The target was RraB, an inhibitor of ribonuclease E from Alteromonadaceae, and the sequence used may represent just one domain of the protein. The site spanned several β-strands, together with neighbouring loops and a helical stretch near the N-terminus. The binder was a 120-residue nanobody, with residues numbered sequentially along each chain rather than by an antibody scheme. Every structure and every effect on binding described here was computed, not measured.

Target sequence: MVAAKLERIANSGIDISGAHEVEFEFLVNTQKLAKDLVRHFYHPDNSMRTAIKKNRSHSGYIVKLRIDSYLTIKAISENLVWLNKKAKSNFAELESWRVVLRT

Starting nanobody: QVQLVESGGGLVQAGGSLRLSCAASGSTSSIKEMGWYRQAPGKQREVVATSDRGGSIKYADSVKGRFTISRDNDKNTVDLQMNNLKPEDTADYYCRAFVDINEDIMVYYWGQGTQVTVSS

The two are predicted to dock like this:
Amino acid sequence: MVAAKLERIANSGIDISGAHEVEFEFLVNTQKLAKDLVRHFYHPDNSMRTAIKKNRSHSGYIVKLRIDSYLTIKAISENLVWLNKKAKSNFAELESWRVVLRT
Amino acid sequence: QVQLVESGGGLVQAGGSLRLSCAASGSTSSIKEMGWYRQAPGKQREVVATSDRGGSIKYADSVKGRFTISRDNDKNTVDLQMNNLKPEDTADYYCRAFVDINEDIMVYYWGQGTQVTVSS
Repeated sequence: MVAAKLERIANSGIDISGAHEVEFEFLVNTQKLAKDLVRHFYHPDNSMRTAIKKNRSHSGYIVKLRIDSYLTIKAISENLVWLNKKAKSNFAELESWRVVLRT
Repeated sequence: QVQLVESGGGLVQAGGSLRLSCAASGSTSSIKEMGWYRQAPGKQREVVATSDRGGSIKYADSVKGRFTISRDNDKNTVDLQMNNLKPEDTADYYCRAFVDINEDIMVYYWGQGTQVTVSS
């Protein structure tokens, strides 16, 4: 799954070498739970950038987290393992991730 | 692709007002968020205000109560009404659009910028 997604990203014609901004998206049932989850991502060096949005399609909230990561199977998989653990312990579901490009 | 064109910058005395406007053209249906950023000489570019397609609005603390962002999804414009301007608001102001390309990739597009100078 990670390998297939990275292959699609590489095939889009972007240079995947080096670090890129990656956004992870979590589904959370309540605003309180969303705020609680965001607290776990706080870091004084601003390495973890977060936002909370109301889920327009369903009840509940979306938590977005942006970090810098290499676009390798190892780096993405390590982040997913860690983030899935944080999501489960905070009653959230890690739904997806995307690479963010700056033009 | 998305192109962004800013307008409305200029010179204004402290306490005055300006209205900035940004028009998006091109593949605009995928724009998720538009906003205004600014960069003063020697400083990092910082967020001023953002508005997403769902109507969520966010302001930097330094501009709350003085600046108002408004977005027209049908016209693909975002405006910034700036009131009670202060010399520290002097900066290049940039429009940004945040665009979904597909389920794997998102992209920021930037305008060329417009200069705001607030004199004391």

The first variant combined two substitutions in the nanobody's CDR3, D to A at position 104 and Y to G at position 108, and was predicted to impair binding. Neither it nor the starting nanobody settled into a reliable pose, so no contacts could account for the difference. The starting design remained the parent sequence, the one on which the next variant was built and against which it was judged.

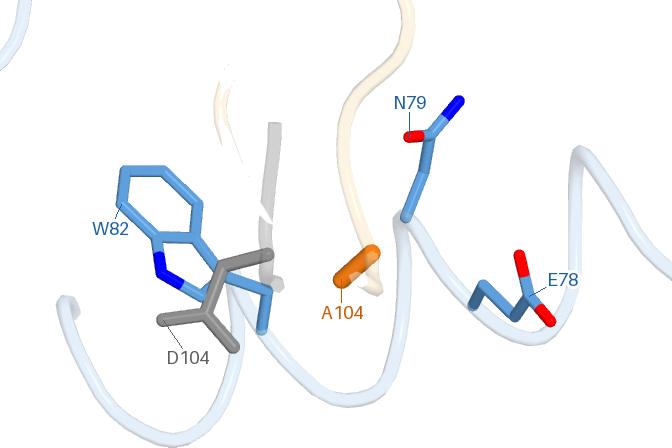
D to A at position 104 near target E78, N79 and W82, with the old binder laid onto the new pose, the old side chain gray, the new one orange and target residues blue. The close-ups each come from a single predicted structure, whose polar contacts are dashed; a bond that most other predictions lack is treated as absent in the text.

With K to E at position 32 in CDR1 and K to D at position 58 in CDR2, computed binding went up. A credible pose now emerged, in which binder E32 formed a salt bridge with target R56 and binder D58 grazed target K53. Exchanging two positive charges for negative ones plausibly suited this basic surface, although their contributions could not be separated. Both entered the parent sequence.

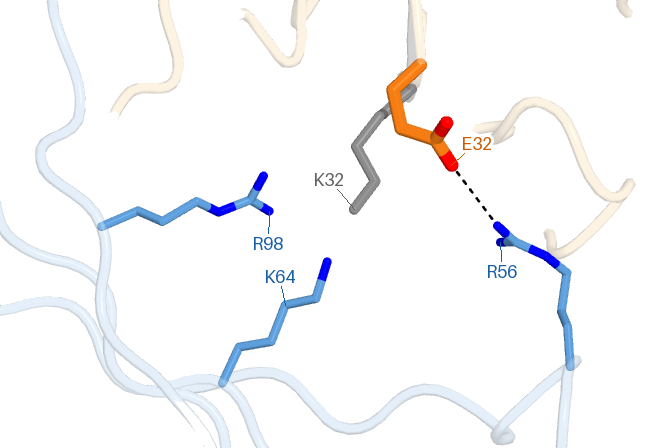
K to E at position 32, with target R56, K64 and R98.

Y to H at position 109, in CDR3, left predicted binding about where it was. The tyrosine had rested against target T103, and the histidine kept that contact while adding a hydrogen bond to the same residue. The extra bond brought no evident advantage, and the tyrosine stayed.

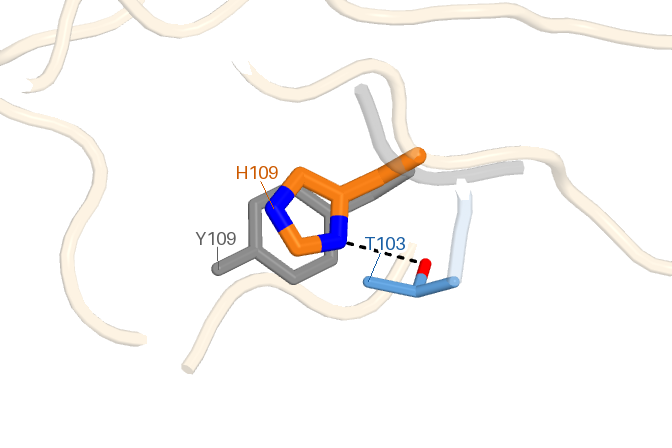
Y to H at position 109, beside target T103.

The variant with D to Y at position 104 was expected to be a much weaker binder. In the parent sequence, this aspartate formed salt bridges with K5 and R8 on the target helix, lay against target K5 and I9, and made a main-chain hydrogen bond to target V99. With tyrosine, no dependable pose remained. A bulky neutral ring probably could not replace a compact acid serving two positive charges, and D104 was retained.

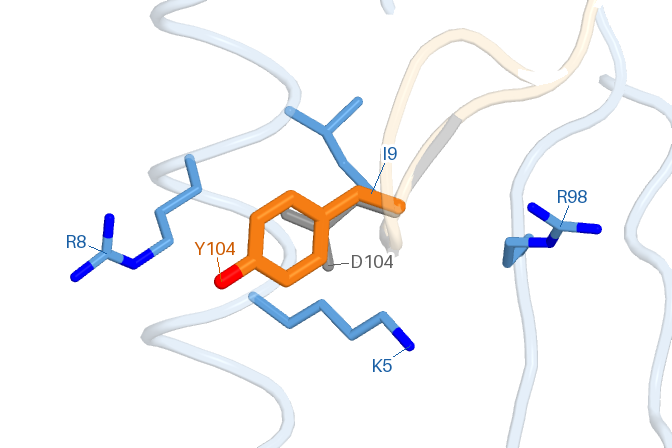
D to Y at position 104, with target K5, R8, I9 and R98.

Next came I to W at position 105 and M to Y at position 106, both in CDR3, which together were expected to hurt badly. Binder I105 had packed against target I14 and L101. Binder M106 had lain across target E23, R98 and V100, its backbone hydrogen-bonded to those of target V99 and L101, much like a strand joining a sheet. The variant had no well-defined pose and was dropped. Aromatic bulk may have disturbed this close fit, though either substitution could have been responsible.

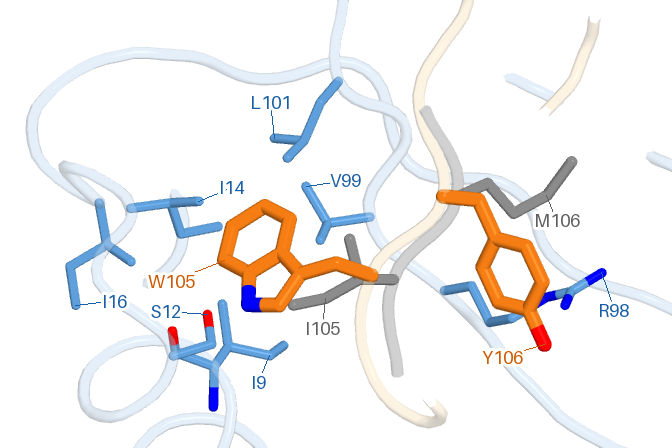
I to W at position 105 and M to Y at position 106, laid onto the earlier design's pose, with target I9, I14, R98, V99 and L101 among the residues drawn.

Pairing F to N at position 98 with E to D at position 103, again in CDR3, made little difference to computed binding. Neither residue at binder position 98 held a lasting contact with the target. At binder position 103, the shorter acid gave up the salt bridge to target R8 and only brushed target K5, W97 and R98. That bridge seemed dispensable, unless the other substitution masked its loss. Neither was kept.

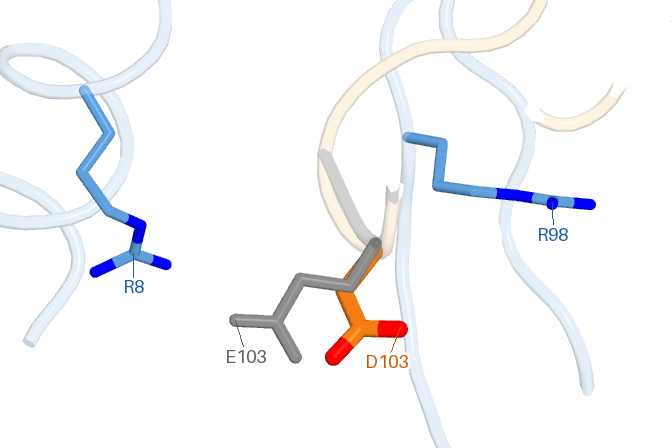
E to D at position 103, with target R8 and R98.

On its own, F to V at position 98 was predicted to improve binding. Like the phenylalanine, the valine made no persistent target contact, and the only gain was remote, where binder D58 now packed against target K53. The contacts therefore offered little explanation, though a small β-branched residue might have supported the shape of CDR3. V98 joined the parent sequence.

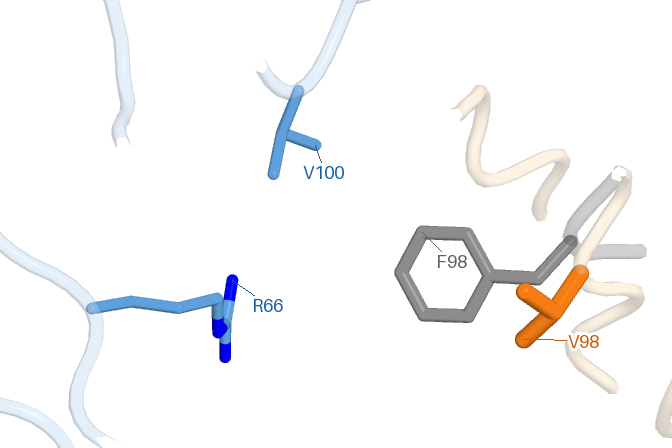
F to V at position 98, with target R66 and V100.

D to T at position 100, in CDR3, was expected neither to help nor to hurt. A salt bridge to target R98 gave way to simple packing on that arginine. Binder N102 and E103 gained hydrogen bonds involving backbone atoms, to target R98 and K5 respectively, while binder D58 lost its packing on target K53 and binder I105 its packing on target I9. These changes may have cancelled out, and D100 stayed.

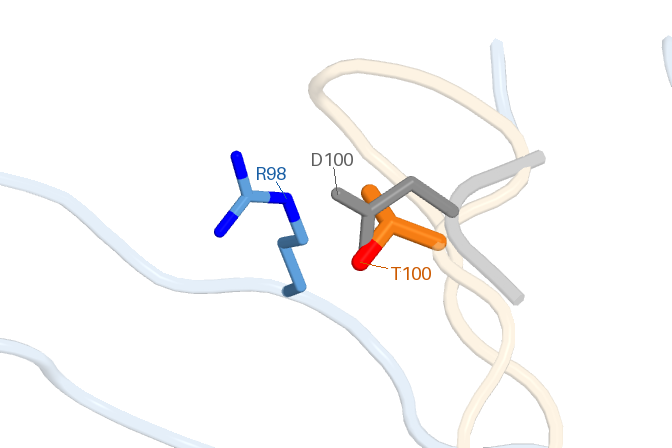
D to T at position 100, beside target R98.

Computed binding also held level with N to S at position 102 and M to L at position 106. The serine skimmed target R98, as the asparagine had. The leucine reproduced the methionine's packing on target E23, R98 and V100 and both main-chain hydrogen bonds, although binder I105 slipped off target I9. Position 106 thus appeared to accept another aliphatic residue of similar size. The parent sequence was unchanged.

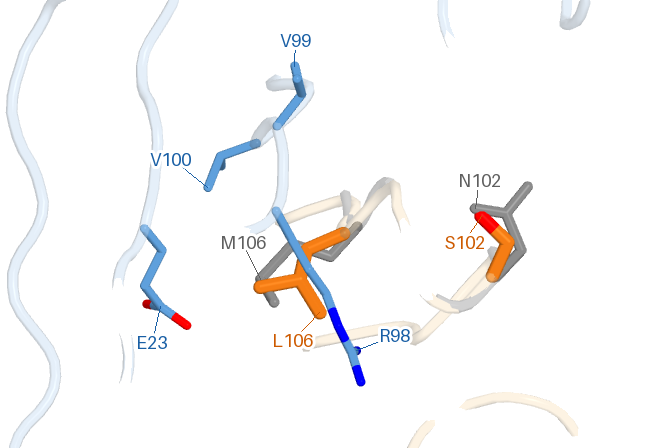
M to L at position 106 and N to S at position 102, with target E23, R98, V99 and V100.

R to S at position 53 in CDR2, together with Y to P at position 108 in CDR3, gave what was expected to be a stronger binder. The arginine had held no stable contact, and the serine lightly touched target K53. The tyrosine had hydrogen-bonded to target E23 and T103 and packed on target R66 and V100, whereas the proline sat against target V100, L101 and T103.

The pose also shifted. Binder E32 gained salt bridges to target K53 and K64, and binder E33 exchanged target K53 for R66, while the contacts of binder Q44 with target N46 and binder D58 with target K53 disappeared. Removing a positive charge near target lysines and stiffening CDR3 were both plausible benefits, but neither was tested alone. Both substitutions were carried forward.

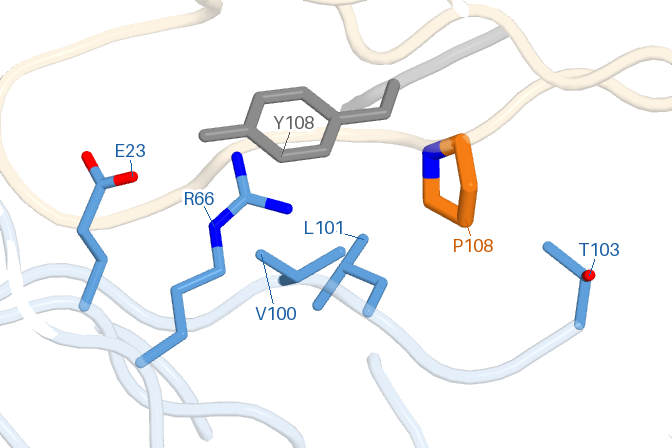
Y to P at position 108, with target E23, R66, V100, L101 and T103.

No real change in predicted binding followed E to I at position 33, in CDR1. The isoleucine packed on target R66 where the glutamate had formed a salt bridge. Meanwhile, binder D52 gained packing on target A51 and a salt bridge to target K64, and binder R96 was no longer close to the like charges of target R49 and R66. These adjustments may have offset the lost bridge. E33 remained.

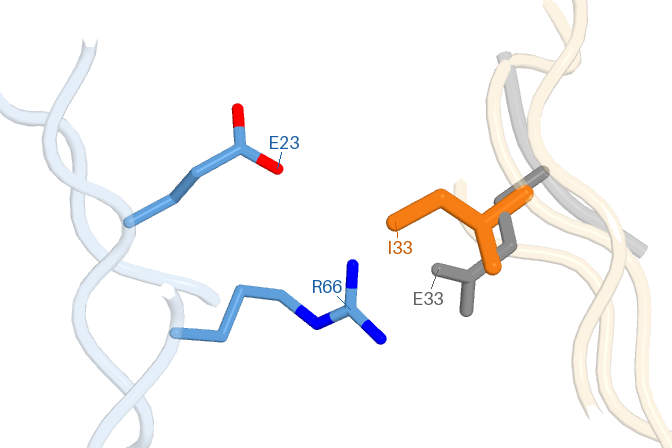
E to I at position 33, with target E23 and R66.

After V to Q at position 98, computed binding went down sharply. In the shifted pose the binder's valine had just reached target R66 and V100, and the glutamine made similarly faint contact with target V100 and L101. Elsewhere, binder S56 came off target A51, and binder R96 lost its salt bridge to target E21, along with an unfavorable approach to target R49. Such light local contacts hardly explained so large an effect, which suggested an indirect influence on how the loop sat. The valine was kept.

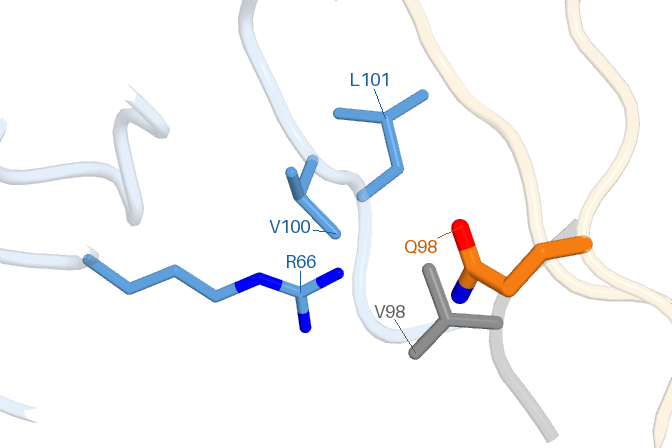
V to Q at position 98, with target R66, V100 and L101.

I to L at position 105 was predicted to impair binding. The isoleucine had packed against target I9, I14 and L101, while the leucine kept I9 and L101 but traded I14 for V99. Binder S56 also lost contact with target A51, and binder E103 lost its backbone hydrogen bond to target K5. Since the two side chains are isomers, this hydrophobic patch seemed sensitive to shape as well as size. I105 stayed.

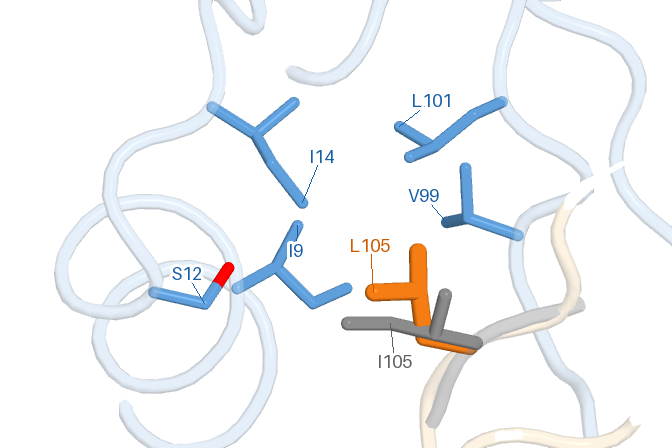
I to L at position 105, with target I9, S12, I14, V99 and L101.

Combining S to Y at position 56, in CDR2, with M to F at position 106 was expected to hurt severely. The serine had nestled against target A51, and the methionine had supplied its usual packing and backbone pairing along target residues 98 to 101. The variant could not be placed with confidence and was set aside. This was the second time an aromatic residue at position 106 had accompanied loss of the pose, but each time another bulky substitution was present.

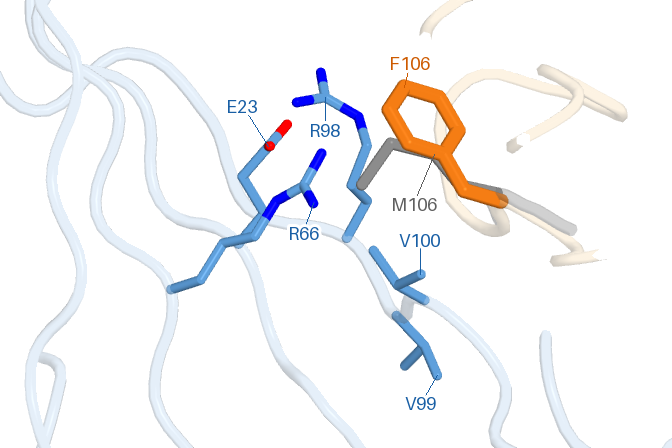
M to F at position 106, with target E23, R66, R98, V99 and V100.

D to S at position 52, in CDR2, was expected to help. The aspartate had made only glancing contact with target A51 and K64, and the serine retained just the touch on A51. No new interaction explained the gain, though a small neutral residue may have been easier to accommodate than a charge lacking a firm partner. S52 passed into the parent sequence.

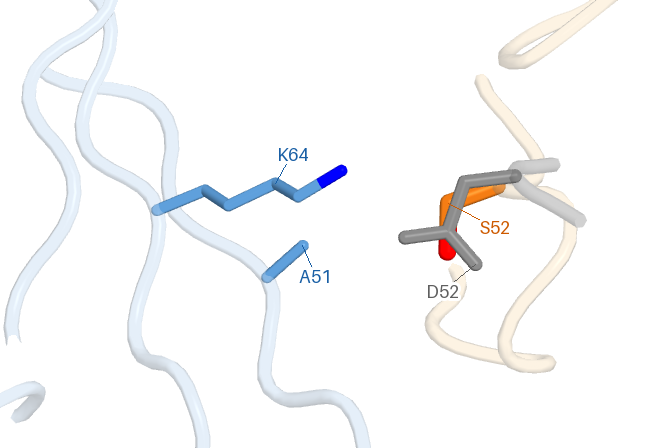
D to S at position 52, with target A51 and K64.

Computed binding went up with I to P at position 57, also in CDR2. Neither side chain engaged the target steadily, but the surroundings changed. Binder S56 exchanged its packing on target A51 for a main-chain hydrogen bond with target I52, binder S53 gained a backbone hydrogen bond to target K53, and framework D61 packed on target Y42. Proline may have held CDR2 in a shape suited to pairing with this target strand, and it was kept.

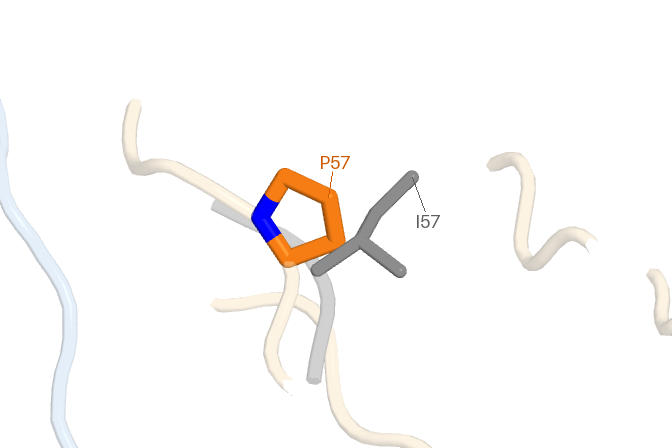
I to P at position 57, with no target residue near enough to be drawn.

That variant was the best overall, with a confidently modelled interface, and was expected to be a far stronger binder than the starting nanobody. It carried E32, S52, S53, P57, D58, V98 and P108 as its substitutions.

Final nanobody: QVQLVESGGGLVQAGGSLRLSCAASGSTSSIEEMGWYRQAPGKQREVVATSSSGGSPDYADSVKGRFTISRDNDKNTVDLQMNNLKPEDTADYYCRAVVDINEDIMVPYWGQGTQVTVSS

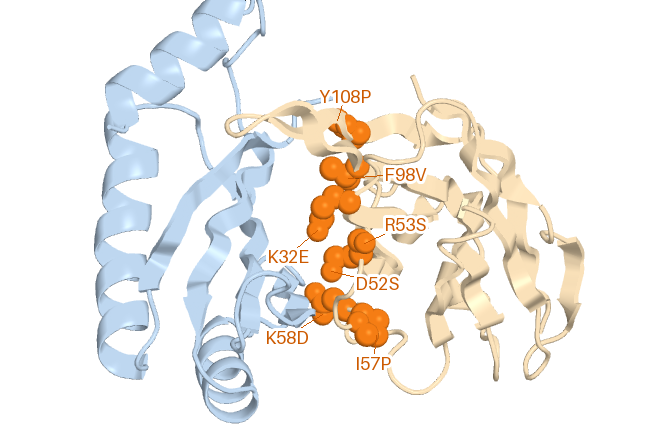
The whole final complex, with the target pale blue, the binder pale orange and the side chains that differ from the start as orange spheres.

The predictions favored a binder whose CDR3 ran along target residues 99 to 101, backbone to backbone. At its core they favored aspartate at binder position 104 for target K5 and R8, isoleucine at 105 for target I9, I14 and L101, and methionine or leucine at 106 across target E23, R98 and V100. Valine was preferred at binder position 98, and proline suited 108 in the company of S53.

Around this core, the models favored acids facing the target's basic residues, with binder E32 reaching target K53 and K64, and binder D58 lying against target R49. Binder E33, D100 and E103 also formed salt bridges, but each could be replaced with little predicted cost. In CDR2, small residues at 52, 53 and 56 and proline at 57 accompanied backbone bonding to target I52 and K53. The predictions argued against aromatic residues at binder positions 104 to 106, most directly at 104, against leucine at 105 and glutamine at 98, and, more tentatively, against a bulky residue at 56 or positive charges at 32, 53 and 58.